# Shaping a nanobody to a bacterial thioesterase

How can a binder cover a surface where greasy side chains, charged groups and proline-rich loops lie side by side? Burying nonpolar atoms is favorable, but any polar group buried with them loses its water and needs a new partner. Here a nanobody meets that problem on a bacterial PaaI family thioesterase.

Target: MSLIPDSELSGYAKLIGYRLMRWEPDFAEIVLDLGPEHHNRGHVAHGGVLATLIDTACGFAGCWAPPGESRAAVTLSMTTQFLAPAKSGRLIATGRRVGGGRGVFFATAEIRDADGAVVARGEGVFRYRDSSNRP

Starting nanobody: QVQLVESGGGLVQAGGSLRLSCAASGFLSLNGNIYWYRQAPGKEREWVAAIQLSNGDTRYADSVKGRFTISRDNAKNTVYLQMNSLKPEDTAVYYCNVQVPDYGGDTPNYWGQGTQVTVSA

Predicted structure:
Amino acid sequence: MSLIPDSELSGYAKLIGYRLMRWEPDFAEIVLDLGPEHHNRGHVAHGGVLATLIDTACGFAGCWAPPGESRAAVTLSMTTQFLAPAKSGRLIATGRRVGGGRGVFFATAEIRDADGAVVARGEGVFRYRDSSNRP
Amino acid sequence: QVQLVESGGGLVQAGGSLRLSCAASGFLSLNGNIYWYRQAPGKEREWVAAIQLSNGDTRYADSVKGRFTISRDNAKNTVYLQMNSLKPEDTAVYYCNVQVPDYGGDTPNYWGQGTQVTVSA
Repeated sequence: MSLIPDSELSGYAKLIGYRLMRWEPDFAEIVLDLGPEHHNRGHVAHGGVLATLIDTACGFAGCWAPPGESRAAVTLSMTTQFLAPAKSGRLIATGRRVGGGRGVFFATAEIRDADGAVVARGEGVFRYRDSSNRP
Repeated sequence: QVQLVESGGGLVQAGGSLRLSCAASGFLSLNGNIYWYRQAPGKEREWVAAIQLSNGDTRYADSVKGRFTISRDNAKNTVYLQMNSLKPEDTAVYYCNVQVPDYGGDTPNYWGQGTQVTVSA
């Protein structure tokens, strides 16, 4: 079940079609059902769509906060490796916070298709936007 | 659009029990995190309990741990706060809150109107 009801999605989440499915300490799972609107000229998922999933999974993973707190971040840099084409079906991006401190965090993400094959991987560096920090 | 309604508050003697309810009106499924907060007169609003509806994980403030239990009713799209062994210091207006997950800025929040709990000595 998607954690964000459709009426509450950001404009970008609506535009791309991704959905947050799990959000736990240091972890996030994002899904996207591929359609023609996501294709490049070669009729496979555009690299920018895959980069969006990597960025989003990483950002959520580092910004989980316990009750009474909130965390926000902006992307400083990210890298995406495109490992296999994806044409249709559901993509599953899993993001994990793997390090960081008060001001920045590091996260990795991986995109798999419905058969479990790795489509893309990535990592990034993110800056927290306020004084809400992790120990 | 999310709309939250709390109920079940009232007056109870110390040591007694109450069950609070939070129903999401106009919302067919609560898929995110649901929180209970409380605010005593002249105090800041404080967190009490939370449940993540996707997996059922629960968390509690230390001041209520062992006495309060948060739960859900899947059939009625409702979250409950069972409050046992109530103390006068539990006297407060209790609020249900839903936070929409986000990491890029302000996290959207929805609050109910609150329900009064009064615990007499």

Numbering runs sequentially along each chain, with no antibody scheme. All structures and binding effects below are computed, and however plausible, none has been measured. Each trial mutates the best design so far, called the working design. The starting nanobody has no reliably predicted binding mode.

## 1. Y103W

The binder bearing Y103W is predicted to outperform the starting design. A definite pose appears, with Trp103 of CDR3 lying against the target's helical Asp55, Thr56, Gly59, Phe60 and Cys63 and its strand residues Ala73 and Phe126. Its backbone also hydrogen-bonds to that of Ala73. The broad indole ring probably fills this hollow better than tyrosine can. Y103W enters the working design.

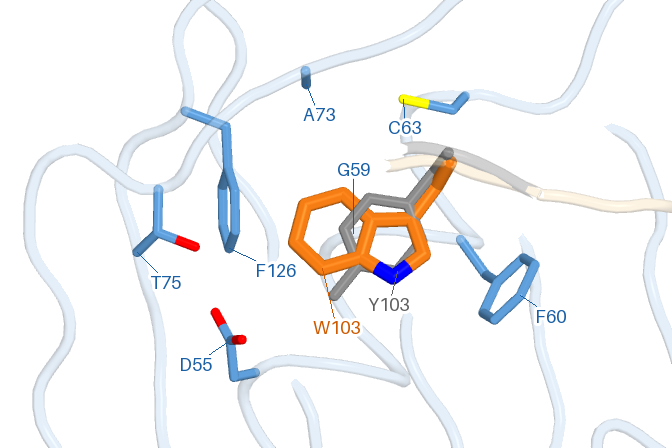
Y103W, with the old side chain gray, the new one orange and target residues, including Gly59, Phe60, Ala73 and Phe126, blue. Each close-up shows one of several predicted models, with close polar atoms joined by dashes; the text goes by what most predictions agree on, which may be fewer bonds.

## 2. N109E

N109E should leave affinity about where it is. Asn109 in CDR3 rests on the target's terminal Pro135, whereas glutamate finds no lasting partner. That contact seems dispensable, and the working design is unchanged.

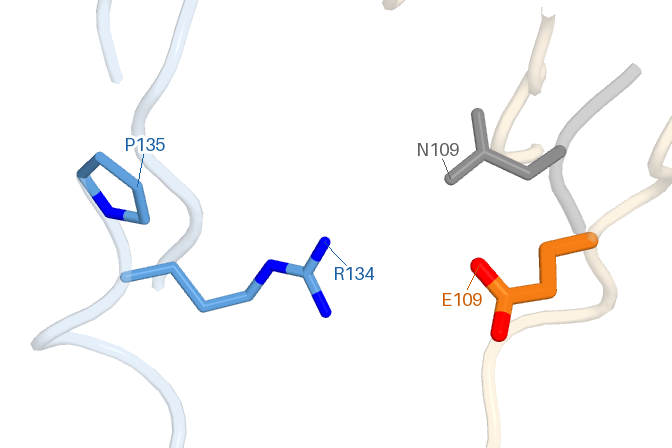
N109E with the target's Arg134 and Pro135.

## 3. P101L + G104V

If P101L + G104V is tested, it should come out far behind the working design. In CDR3, Pro101 sits against the target's Ile4 and Trp23, and the Gly104 backbone hydrogen-bonds to the target's Arg129. The variant has no dependable pose. Losing proline's rigidity or glycine's freedom could misplace nearby Trp103, but the two effects cannot be separated.

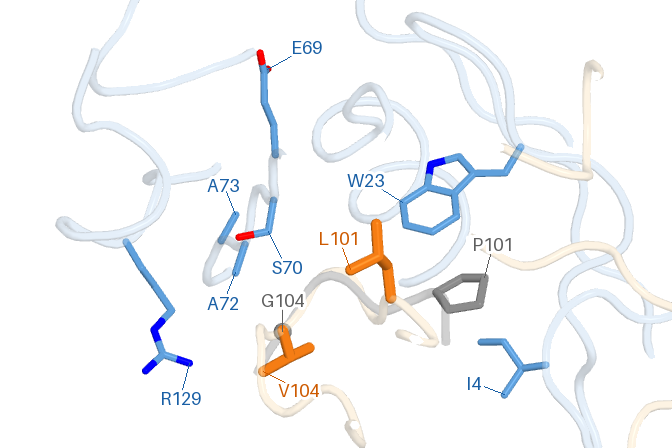
P101L + G104V with target residues including Ile4, Trp23 and Arg129.

## 4. D102I + G104L

Compared with the working design, D102I + G104L is predicted to reduce affinity sharply. The binder's Asp102 only grazes the target's Trp23, Phe60 and Arg71, while Gly104 supplies the backbone bond to Arg129. With greasy side chains on both sides of Trp103, the pose becomes uncertain. Crowding is plausible, and either mutation could be responsible.

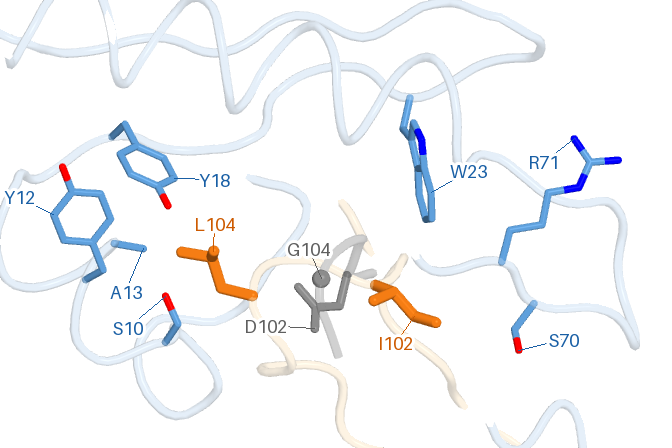
G104L + D102I, laid onto the earlier design's pose, with target residues including Trp23, Ser70 and Arg71.

## 5. N31L + P101Y

The binder bearing N31L + P101Y is expected to fall far short of the working design. Asn31 in CDR1 touches the target's Leu3, so leucine looks a reasonable replacement, but no convincing complex emerges. As in trial 3, Pro101 is removed from beside Ile4 and Trp23, which casts suspicion on that change without isolating it.

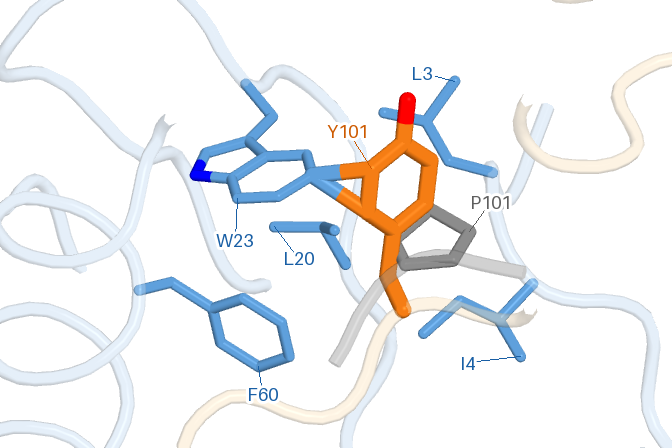
P101Y with target residues including Ile4, Trp23 and Phe60.

## 6. P101V + G104Y

P101V + G104Y weakens predicted affinity. Valine is close to proline in size but does not lock the backbone, and tyrosine adds bulk where glycine meets the target's Arg129. The model again cannot place the binder with confidence, which suggests that this stretch of CDR3 needs a particular shape.

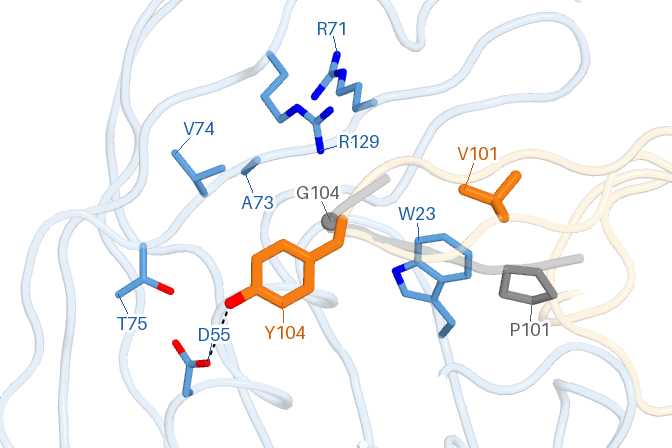
P101V + G104Y with target residues including Trp23, Ala73 and Arg129.

## 7. S29R

In a test, S29R should finish about level with the working design. Ser29 in CDR1 merely brushes the target's Met1, and arginine makes no persistent contact. The binder's Phe27 also leaves the target's Pro5, and its Tyr37 and Trp111 leave Pro135, at little apparent cost. The mutation is not kept.

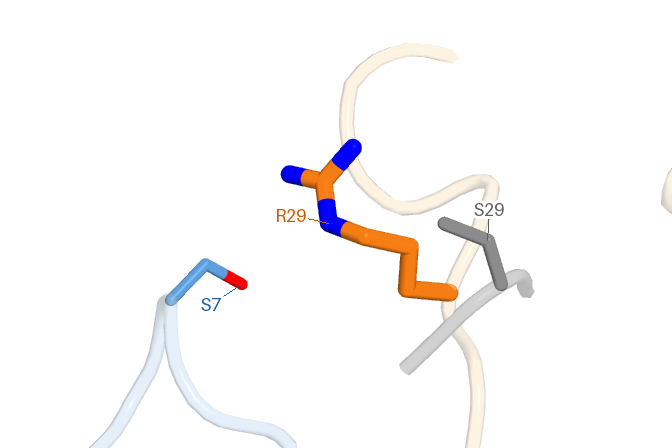
S29R near the target's Ser7, with the old binder laid onto the new pose.

## 8. F27L + D102Y

Relative to the working design, F27L + D102Y is predicted to preserve affinity. In CDR1, Phe27 rests on the target's Pro5, while Leu27 meets Ser7 instead. Tyr102, like the aspartate before it, only skims the target's Phe60 and Arg71. Both positions appear to have some latitude, and neither mutation is kept.

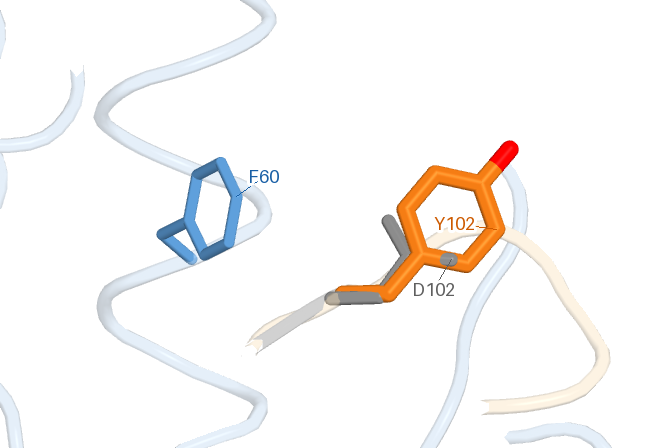
D102Y beside the target's Phe60.

## 9. N31F + G104S

The binder bearing N31F + G104S is predicted to do better than the working design. Position 31 trades the target's Leu3 for Pro5 and Glu8, whose ring and side-chain carbons can suit an aromatic face. Ser104 retains the backbone bond to Arg129, perhaps because serine is small.

Elsewhere, the binder's Arg59 gains the target's Pro66, while its Phe27, Val100 and Trp111 lose Pro5, Ile4 and Pro135, respectively. Credit cannot be divided between the mutations, and both join the working design.

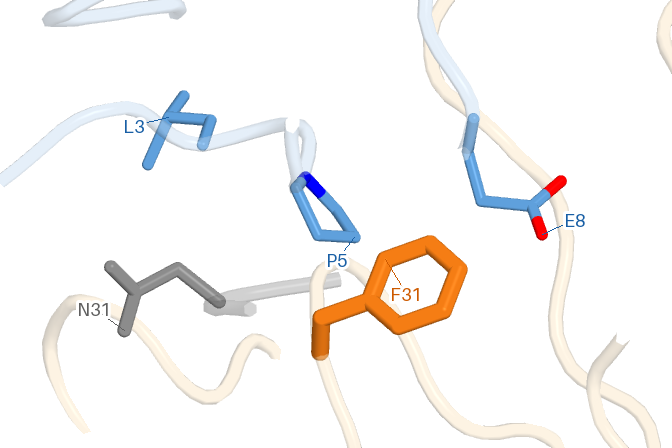
N31F with the target's Leu3, Pro5 and Glu8, the old binder laid onto the new pose.

## 10. V100T + W103Y

V100T + W103Y should weaken affinity greatly. Val100 in CDR3 now leans on the target's Glu8, and Trp103 occupies the hollow around Gly59 and Phe60. The variant has no trustworthy pose, just like the starting design with its Tyr103. The missing indole is the likelier cause, though threonine may contribute.

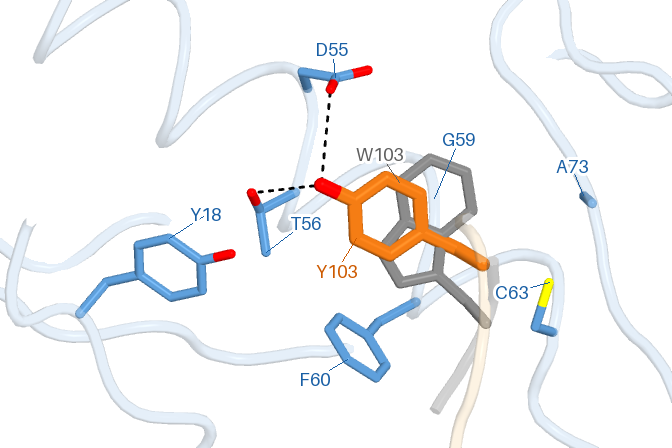
W103Y with target residues including Asp55, Gly59, Phe60 and Ala73.

## 11. D102Y + W103F

If tested, D102Y + W103F is expected to trail the working design by a wide margin. No clear pose remains to show either Asp102's light contacts or Trp103's extensive ones replaced. Since Tyr102 is tolerated in trial 8, Phe103 is the main suspect: an aromatic ring alone may not be enough if it is too small.

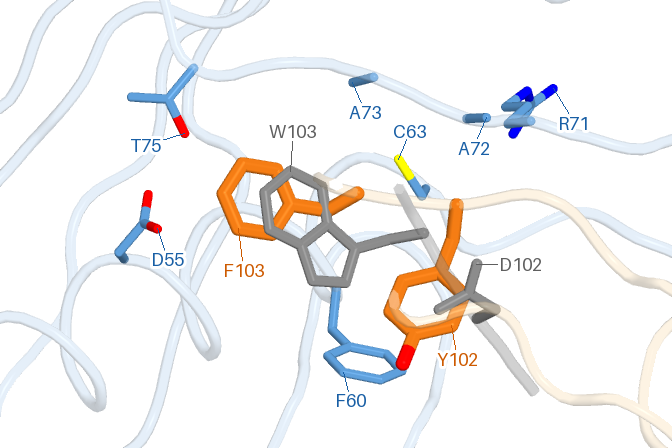
W103F + D102Y with target residues including Phe60, Cys63, Arg71 and Ala73.

## 12. F31Y

Compared with the working design, F31Y is predicted to reduce affinity. Tyr31 keeps the target's Pro5 but loses Glu8, and a new contact between the binder's Tyr35 and the target's Gly68 does not compensate. The only chemical difference is a hydroxyl, which may shift the ring or be costly to strip of water.

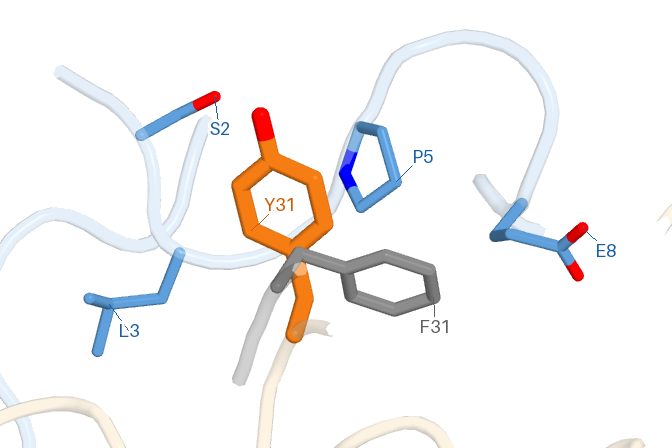
F31Y with the target's Ser2, Leu3, Pro5 and Glu8.

## 13. W103L + D106H

The binder bearing W103L + D106H is predicted to perform far below the working design. Leucine is greasy but lacks the flat expanse that Trp103 presents to the hollow. Histidine replaces Asp106, a CDR3 residue that hydrogen-bonds to the target's Asn133. The pose is no longer well defined, and both losses may matter.

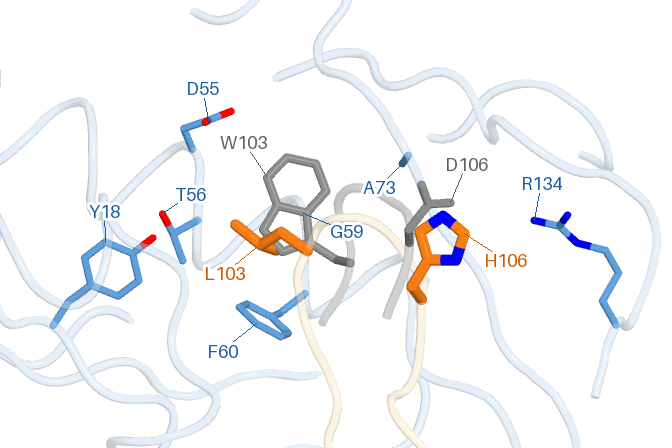
W103L + D106H with target residues including Gly59, Phe60, Ala73 and Arg134.

## 14. N33K + T58I

N33K + T58I greatly improves predicted affinity. Neither Asn33 in CDR1 nor Thr58 in CDR2 has a stable target contact. Lys33, however, lies along the target's Pro67 and hydrogen-bonds to the backbone of Ala65, Pro66 and Glu69. Prolines have no backbone NH, so this loop is rich in acceptors, which suits a long side chain tipped with a charged donor.

Ile58 only grazes Pro67. The binder's Tyr35 now contacts and hydrogen-bonds to the target's Gly68, Phe27 regains Pro5, and Val100 leaves Glu8. The contacts point to lysine as the main contributor, though it is never tried alone. Both mutations are carried forward.

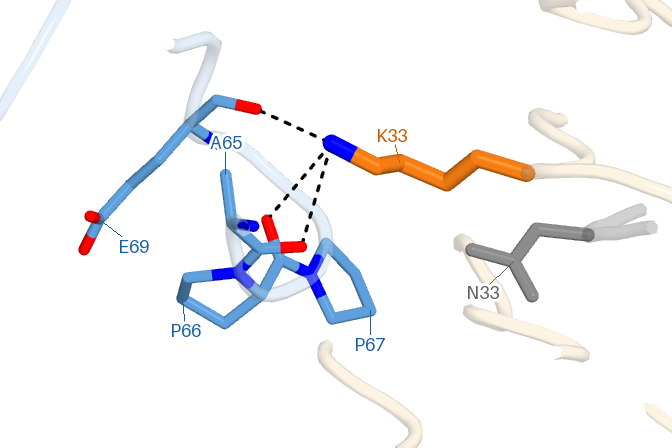
N33K with the target's Ala65, Pro66, Pro67 and Glu69.

## 15. F31T + I34M

If F31T + I34M is tested, it should land far behind the working design. Thr31 meets the target's Leu3 and Trp23 in place of Pro5 and Glu8. Neighboring position 34 has no lasting target contact as either isoleucine or methionine.

CDR2 also suffers: Gln52 loses its contact with the target's Trp64 and its bond to the Ala65 backbone, and Ser54 loses its bond to the Trp23 backbone. Either the smaller residue at 31 or repacking around 34 could have shifted the binder.

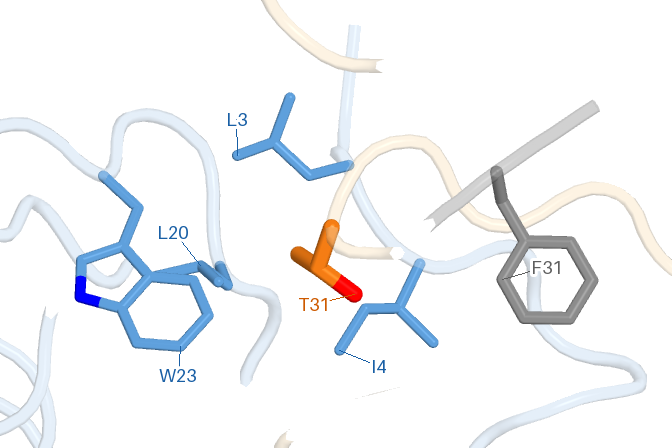
F31T with the target's Leu3, Ile4, Leu20 and Trp23, the old binder laid onto the new pose.

## What this target wants

The best design overall comes from trial 14 and carries N31F + N33K + T58I + Y103W + G104S. It is predicted to bind far better than the start, with a confidently modelled interface.

Final nanobody: QVQLVESGGGLVQAGGSLRLSCAASGFLSLFGKIYWYRQAPGKEREWVAAIQLSNGDIRYADSVKGRFTISRDNAKNTVYLQMNSLKPEDTAVYYCNVQVPDWSGDTPNYWGQGTQVTVSA

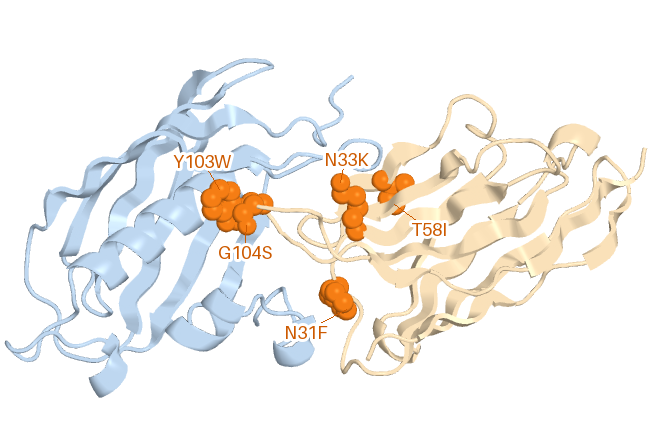
The final complex, with the target pale blue, the binder pale orange and side chains that differ from the start as orange spheres.

The predictions favor tryptophan at binder position 103, filling the hollow between the target's helix and strands while its backbone pairs with Ala73. Around it they favor Pro101, against the target's Ile4 and Trp23, and a small residue at 104. At 31, phenylalanine suits the target's Pro5 and Glu8, where the binder's Phe27 and Tyr110 add further contacts.

The target's loop from Trp64 to Glu69 appears to want hydrogen-bond donors and close packing. The binder's Lys33, Tyr35 and Gln52 bond to its backbone, Arg59 forms a salt bridge with Glu69, and Ser54 bonds to both Trp64 and nearby Trp23.

The predictions discourage smaller side chains at 103, replacing Pro101, bulk at 104 and tyrosine or threonine at 31, though most of this evidence comes from paired mutations. The changes tried at 29 and 109, and the pair at 27 and 102, offer no predicted gain.